Biochemist: The target is TssJ, a type VI secretion system lipoprotein from Desulfosarcina: MRIVKMAKKKRYILLCLIMLLAGCGLFKKKKPPPPPEPTRVVIQFEATADINPNAEGRSSPLYVHIYQLRSYSDFGKAGFFSLYDKADQVLGKALIDQQEILLKPNEKRTVFFETPDDTQTIGLVGLFMEYITAKWKTAAGVQANKTTVINVTIDGTGIMVR

The starting minibinder is: DEDDEKFVKRFVKKAKKAAKKGKKKGESEKEIISKFFKIIKAAQKLVKENNDDDLSEDEIEELFSKVFQAVMEVVLEEDED

Here is the predicted structure of the unmutated complex.
């Protein structure tokens, strides 16, 4: 008698749980959402013939530093030498990754990479010999879960995002 | 004035020679320039010890920019002849 008594009360609770689960079964044909696309960046560099002039006015190859950043603020405040010498310390937790390329006069170069979804900004620094007078620093925004295309022009006066 | 210009020119010339030596050893431009940053800081300290006016931040930046330019000219130079 004890088992039958508890089984009857537990039957109503079990039926309620089944009815709740049956509501979930109405979604049998529902497709799961597609996974988010990776965040990707494509940088298209165009260097003019007159990049990175030396003291005699002759063009030279240019080192370019590419920073993947969670935020712009520390990069925007940073000076040339501090970024050159101590980027990790200056940028701290904002720095996700960095890389260096060498561009020759008249060179067109494409750089592409995947980056974490919390990447907000690509920072770009040209290591101009006369960095005091050049526009040596620029940046571009990144769109999460999309491919962002950044067009970058480099000439004798600096580095620019178009 | 004129003695200061001569000193800066000799300092930059020595920086160029050391950069050529470092390049042959396979040192990166960053390693080469870091050595000269240490030297610039040491020179600033010596100016303080002689009770001269401190080098301004602008004067230090100008000296560093000349060293950087000289070193980068060496690093970026290709032997074409």
């Amino acid at each position: 008698m004890r088992i039958v008594k508890m089984a009857k009360k537990k039957r109503y609770i079990l039926l309620c749980l089944i009815m709740l689960l049956a509501g979930c079964g109405l979604f049998k044909k529902k497709k799961p959402p597609p996974p988010p696309e990776p965040t990707r960046v494509v940088i298209q560099f165009e260097a003019t013939a007159d990049i990175n002039p030396n003291a005699e006015g002759r063009s030279s190859p240019l080192y370019v530093h590419i920073y993947q950043l969670r935020s712009y603020s520390d990069f925007g405040k940073a000076g040339f030498f501090s970024l050159y010498d101590k980027a990790d310390q200056v940028l701290g937790k904002a720095l996700i990754d960095q890389q260096e390329i060498l561009l020759k006069p008249n060179e067109k170069r494409t750089v592409f990479f995947e980056t974490p979804d919390d990447t907000q900004t690509i920072g770009l620094v040209g290591l101009f010999m006369e960095y005091i007078t050049a526009k040596w620093k620029t940046a571009a925004g990144v769109q999460a879960n999309k491919t962002t295309v950044i067009n970058v022009t480099i000439d004798g006066t600096g580095i620019m995002v178009r | 004035d004129e003695d200061d210009e001569k000193f800066v020119k000799r300092f930059v010339k020595k920086a160029k020679k050391a950069a050529k030596k470092g390049k042959k050893k396979g040192e990166s431009e960053k390693e080469i320039i870091s050595k000269f940053f240490k030297i610039i800081k040491a020179a600033q300290k010596l100016v303080k010890e002689n009770n001269d006016d401190d080098l301004s931040e602008d004067e230090i930046e100008e000296l560093f920019s000349k060293v950087f330019q000289a070193v980068m000219e060496v690093v970026l130079e290709e032997d074409e002849d």

Structural biologist: All structures and outcomes here are computed predictions, not measurements.

Biochemist: How does the binder fare with serine in place of Glu61 and methionine in place of Phe64?

Structural biologist: It is predicted to bind worse. On binder helix 3, Phe64 rests against target Phe81 and Tyr131, while Glu61 grazes target Tyr131 and Ile132. Losing the aromatic ring may matter, but the variant has no reliable pose and the swaps' effects cannot be separated.

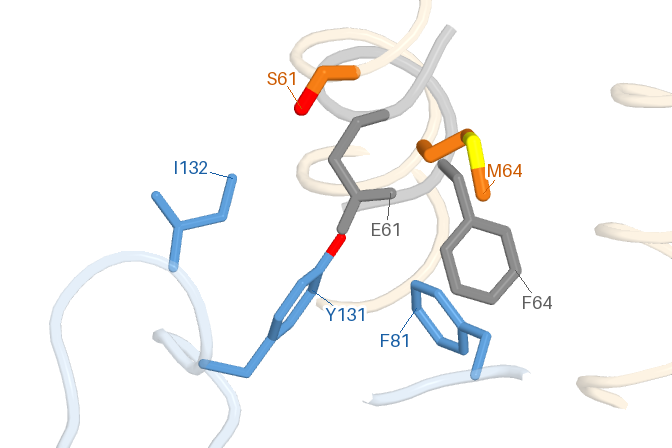
Serine in place of Glu61 and methionine in place of Phe64 near target Phe81, Tyr131 and Ile132, with old side chains gray, new ones orange and target residues blue. These views use one predicted model apiece and draw its polar contacts as dashes; the text follows the consensus of the predictions, so the two can differ.

Biochemist: Is methionine in place of Glu61 worth pursuing?

Structural biologist: No, predicted binding is far worse, with no dependable placement. Glu61's marginal contacts don't explain so large a loss.

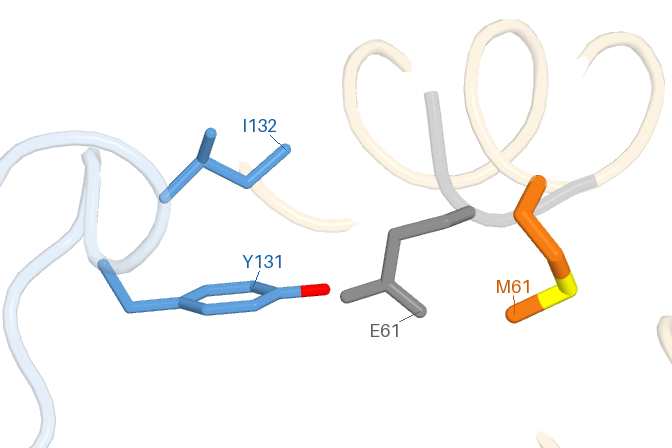
Methionine in place of Glu61, overlaid on the earlier pose beside target Tyr131 and Ile132.

Biochemist: Does leucine in place of both Phe37 and Phe68 favour or disfavour binding?

Structural biologist: It strongly disfavours predicted binding. Phe37, on binder helix 2, meets target Phe81, and Phe68, on helix 3, meets target Phe80, Leu127 and Tyr131. The smaller leucines may underfill this aromatic surface.

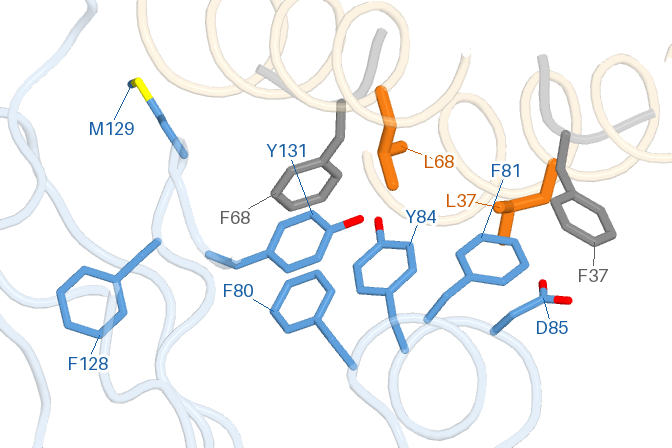
Leucine in place of Phe37 and Phe68, overlaid on the earlier pose near target Phe80, Phe81 and Tyr131.

Biochemist: Is tyrosine in place of Leu76 a gain-of-affinity swap?

Structural biologist: Yes, predicted affinity improves. On helix 3, leucine touches target Pro61, Tyr63 and Met129. Tyrosine keeps those, adds target Ser60 and Leu62, and hydrogen-bonds to the target backbone at Tyr63 and Leu127. A broader ring with a polar anchor apparently outweighs binder Met72 losing contact with target Tyr63. This becomes the best design so far.

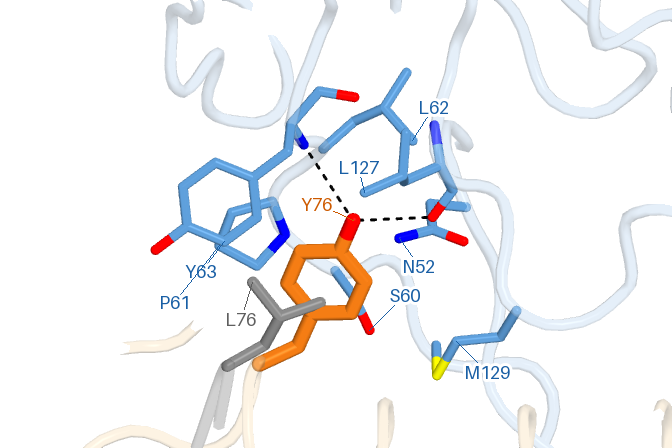
Tyrosine in place of Leu76, among target Ser60, Pro61, Leu62, Tyr63, Leu127 and Met129.

Biochemist: On that design, evaluate lysine in place of Glu29 with phenylalanine in place of Tyr76.

Structural biologist: A far worse binder is predicted. Glu29, on helix 2, lies against target Tyr63 and near the like-charged target Glu100. Lysine could relieve that repulsion, but phenylalanine lacks the hydroxyl for Tyr76's hydrogen bonds, a plausible cost.

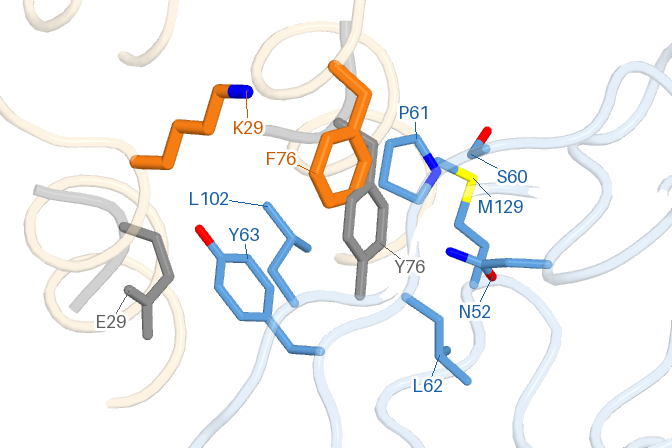
Lysine in place of Glu29 and phenylalanine in place of Tyr76, with target Pro61, Tyr63 and Met129.

Biochemist: Is glycine in place of Ser65, with leucine in place of Phe68, worth pursuing?

Structural biologist: No, it is expected to bind far worse. Binder Ser65 nestles against target Tyr131 and Ile132, and binder Phe68 against target Phe80 and Tyr131. Glycine may loosen helix 3 and leucine may cover less surface; either could be responsible.

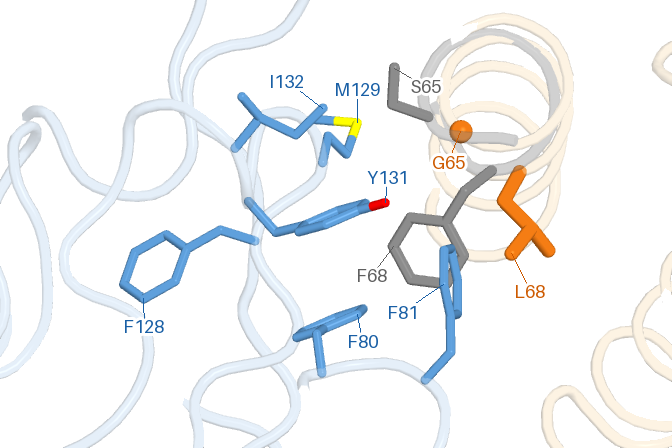
Glycine in place of Ser65 and leucine in place of Phe68, overlaid on the earlier pose near target Phe80, Tyr131 and Ile132.

Biochemist: Comment on whether leucine in place of Ser65 favours binding.

Structural biologist: It strongly disfavours modelled binding, and no convincing pose emerges. The space serine occupies beside target Tyr131 and Ile132 may be too tight for leucine, however hydrophobic those neighbours are.

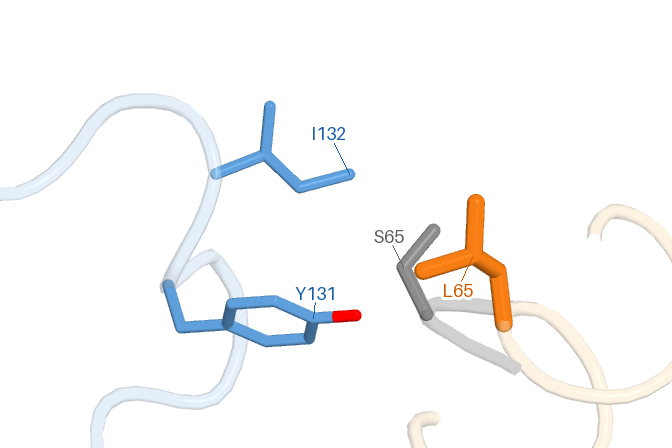
Leucine in place of Ser65, beside target Tyr131 and Ile132.

Biochemist: Does lysine in place of Glu29, by itself, raise affinity?

Structural biologist: No, it reduces predicted affinity. Lysine keeps the contact with target Tyr63, hydrogen-bonds to target Tyr84 and turns the repulsion with target Glu100 into a salt bridge. These attractive contacts don't explain the decline. The larger loss when Tyr76 also changes suggests its hydroxyl matters.

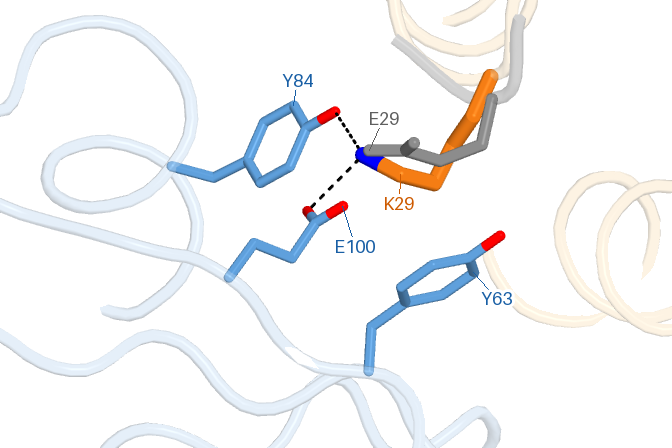
Lysine in place of Glu29, with target Tyr63, Tyr84 and Glu100.

Biochemist: Evaluate glutamate in place of Phe37: better, worse or equivalent?

Structural biologist: Far worse, by prediction. In the best design so far, Phe37 lies against target Phe81, Tyr84 and Asp85. Glutamate probably sacrifices hydrophobic packing while bringing a negative charge up to that aspartate.

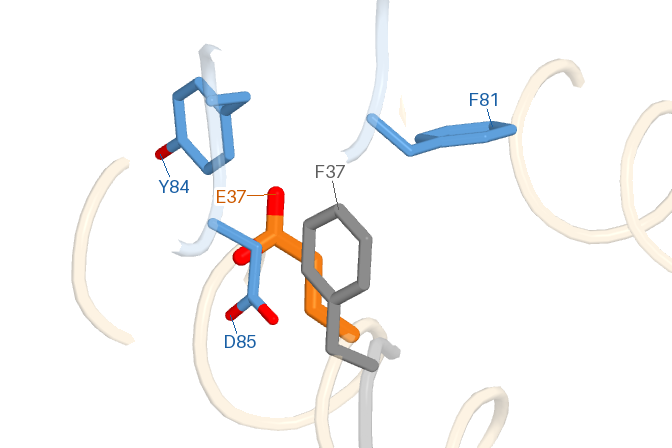
Glutamate in place of Phe37, overlaid on the earlier pose near target Phe81, Tyr84 and Asp85.

Biochemist: Is tryptophan in place of Phe64 worth pursuing?

Structural biologist: Not for binding, which is predicted to stay about the same. Either ring leans on target Phe81, and the larger one finds no new partner. Phe64 stays.

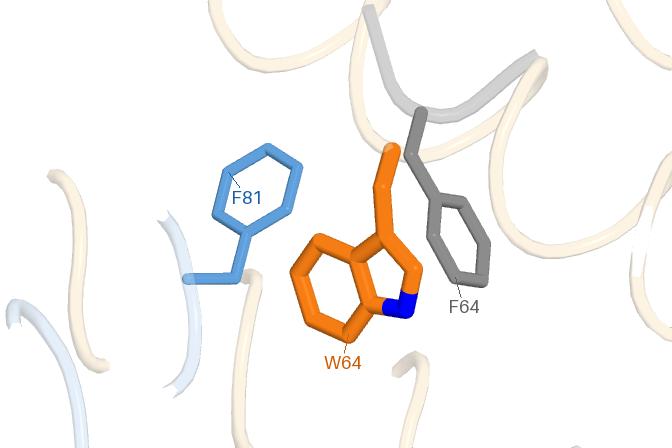
Tryptophan in place of Phe64, beside target Phe81.

Biochemist: Do proline in place of Glu61 and tyrosine in place of Phe64 favour binding?

Structural biologist: Together they strongly disfavour predicted binding. Glu61 only brushes target Phe81, Tyr131 and Ile132, but proline could disturb helix 3. Tyrosine might also bury an unpaired hydroxyl where Phe64 meets target Phe81. This trial cannot distinguish those possibilities.

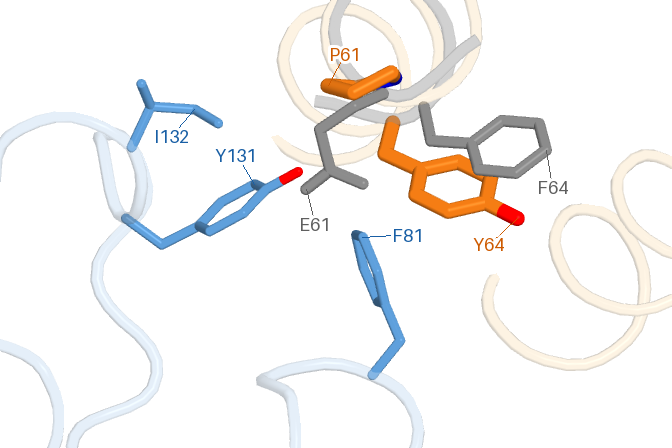
Proline in place of Glu61 and tyrosine in place of Phe64, near target Phe81, Tyr131 and Ile132.

Biochemist: Is lysine in place of Gln69 a gain-of-affinity swap?

Structural biologist: Yes, computed affinity improves. This helix 3 position still touches target Met129 and Glu130, but its hydrogen bond to that glutamate becomes a salt bridge. Charge pairing probably helps, and binder Phe64 also gains contact with target Tyr131. Lys69 joins Tyr76 in the best design so far.

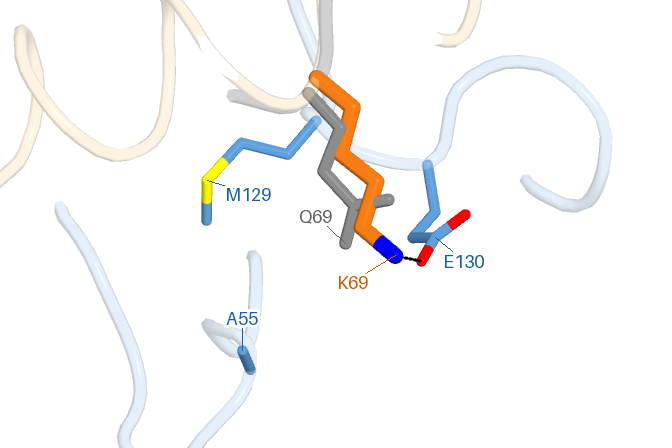
Lysine in place of Gln69, with target Ala55, Met129 and Glu130.

Biochemist: Evaluate histidine in place of Lys30 with arginine in place of Phe68.

Structural biologist: The prediction is a far worse binder. Lys30, on helix 2, only skims target Tyr84, whereas Phe68 sits among target Phe80, Tyr84, Leu127 and Tyr131. Burying arginine's charge there is probably costly, though histidine may contribute.

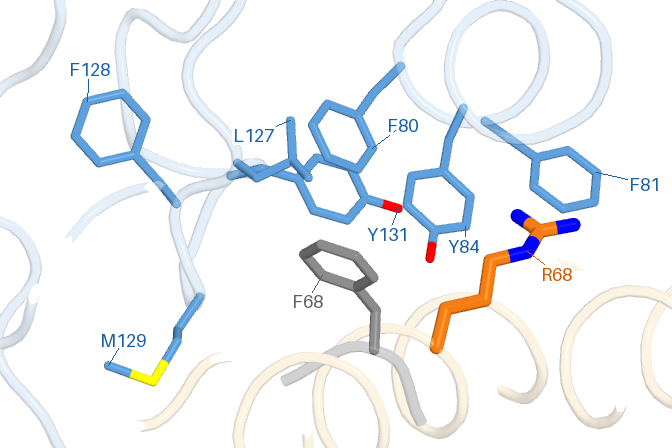
Arginine in place of Phe68, overlaid on the earlier pose among target Phe80, Tyr84, Leu127 and Tyr131.

Biochemist: Is arginine in place of Tyr76 worth pursuing?

Structural biologist: No, modelled binding is far worse. Tyr76 now touches target Asn52, Ser60 through Tyr63, and Met129, and retains its hydrogen bonds to the target backbone. Arginine can donate hydrogen bonds too, but its flexible, charged chain presumably cannot reproduce the ring's fit.

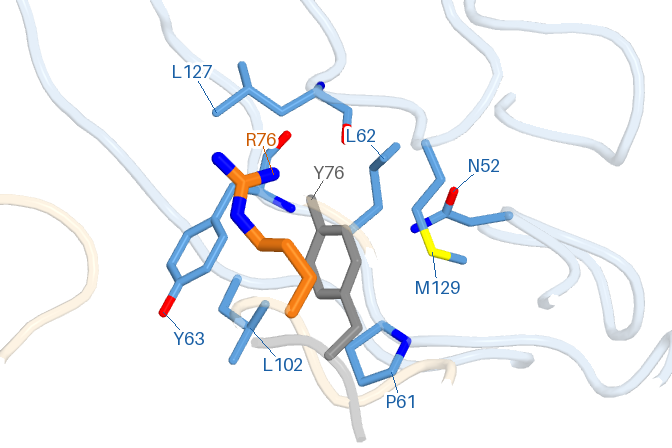
Arginine in place of Tyr76, overlaid on the earlier pose near target Pro61, Tyr63, Leu127 and Met129.

Biochemist: Does valine in place of Ile33 favour or disfavour binding?

Structural biologist: Neither, as far as the predictions show. Both reach target Tyr84 from helix 2, so isoleucine's extra carbon seems dispensable. Ile33 stays.

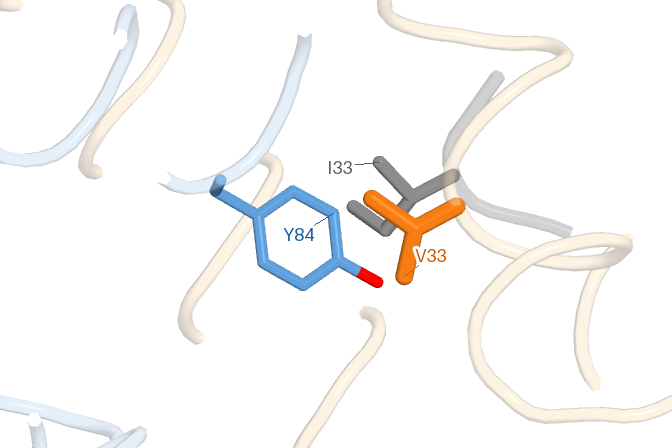
Valine in place of Ile33, beside target Tyr84.

Biochemist: With Lys69 present, do lysine in place of Glu29 and phenylalanine in place of Tyr76 raise affinity?

Structural biologist: No, predicted affinity again falls sharply. The pair removes a like charge near target Glu100, but also the hydroxyl that bonds to the target backbone. Binder Lys69 evidently cannot compensate.

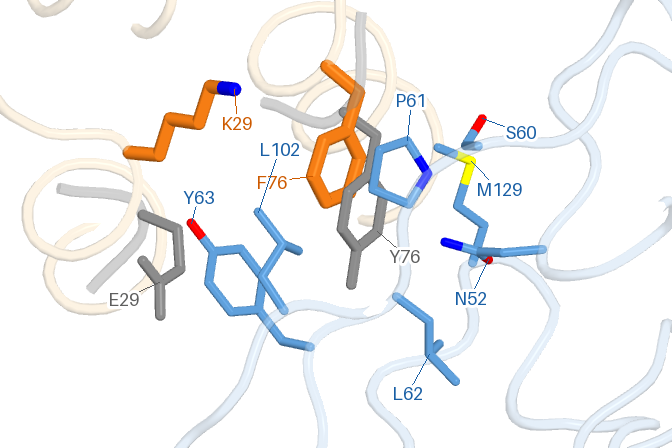
Lysine in place of Glu29 and phenylalanine in place of Tyr76, near target Pro61, Tyr63 and Met129.

Biochemist: Evaluate glutamate in place of Lys14 with methionine in place of Phe37.

Structural biologist: A better binder is predicted, and both swaps are kept. Position 14, on helix 1, makes no lasting target contact either way. Met37 meets target Phe81 and Asp85, as phenylalanine does. Its flexible hydrophobic chain may fit more comfortably, but the contacts don't explain the gain, and neither swap can be credited alone.

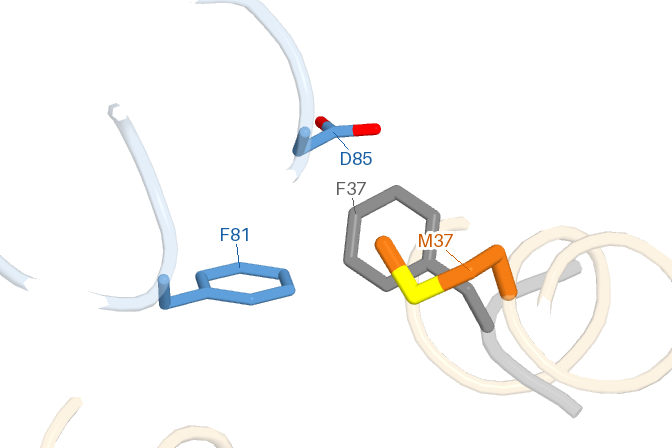
Methionine in place of Phe37, beside target Phe81 and Asp85.

Biochemist: Which design is best overall?

Structural biologist: The one carrying Glu14, Met37, Lys69 and Tyr76, confidently modelled and predicted to bind far better than the start: DEDDEKFVKRFVKEAKKAAKKGKKKGESEKEIISKFMKIIKAAQKLVKENNDDDLSEDEIEELFSKVFKAVMEVVYEEDED

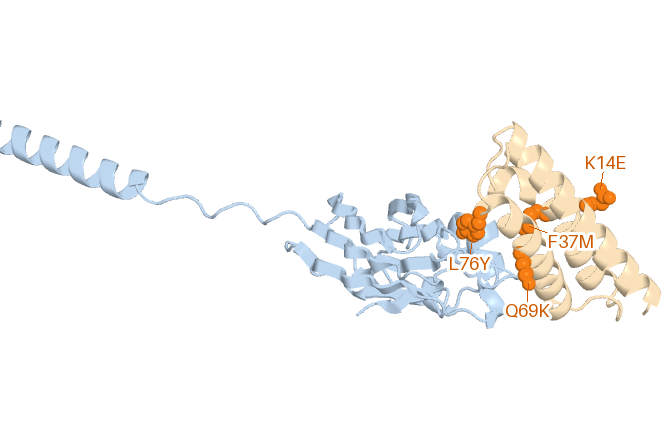
The final complex, with the target pale blue, the binder pale orange and side chains that differ from the start as orange spheres.

Biochemist: What does this target want from a binder?

Structural biologist: The predictions favour tyrosine at binder position 76, combining ring packing with hydrogen bonds to the target backbone, and lysine at 69, opposite target Glu130. The target's aromatic patch of Phe80, Phe81, Tyr84 and Tyr131 suits hydrophobic binder residues: phenylalanine at 68, phenylalanine or tryptophan at 64, isoleucine or valine at 33, and methionine at 37, tried only alongside Glu14.

They also favour keeping the binder's small Ser65 and its Glu61, which hydrogen-bonds to target Tyr131 in the final model. They argue against glutamate at 37, leucine at 65, arginine at 76, and the tested pairs that remove Phe68 or the Tyr76 hydroxyl. Lysine at 29 is disfavoured too, despite its salt bridge.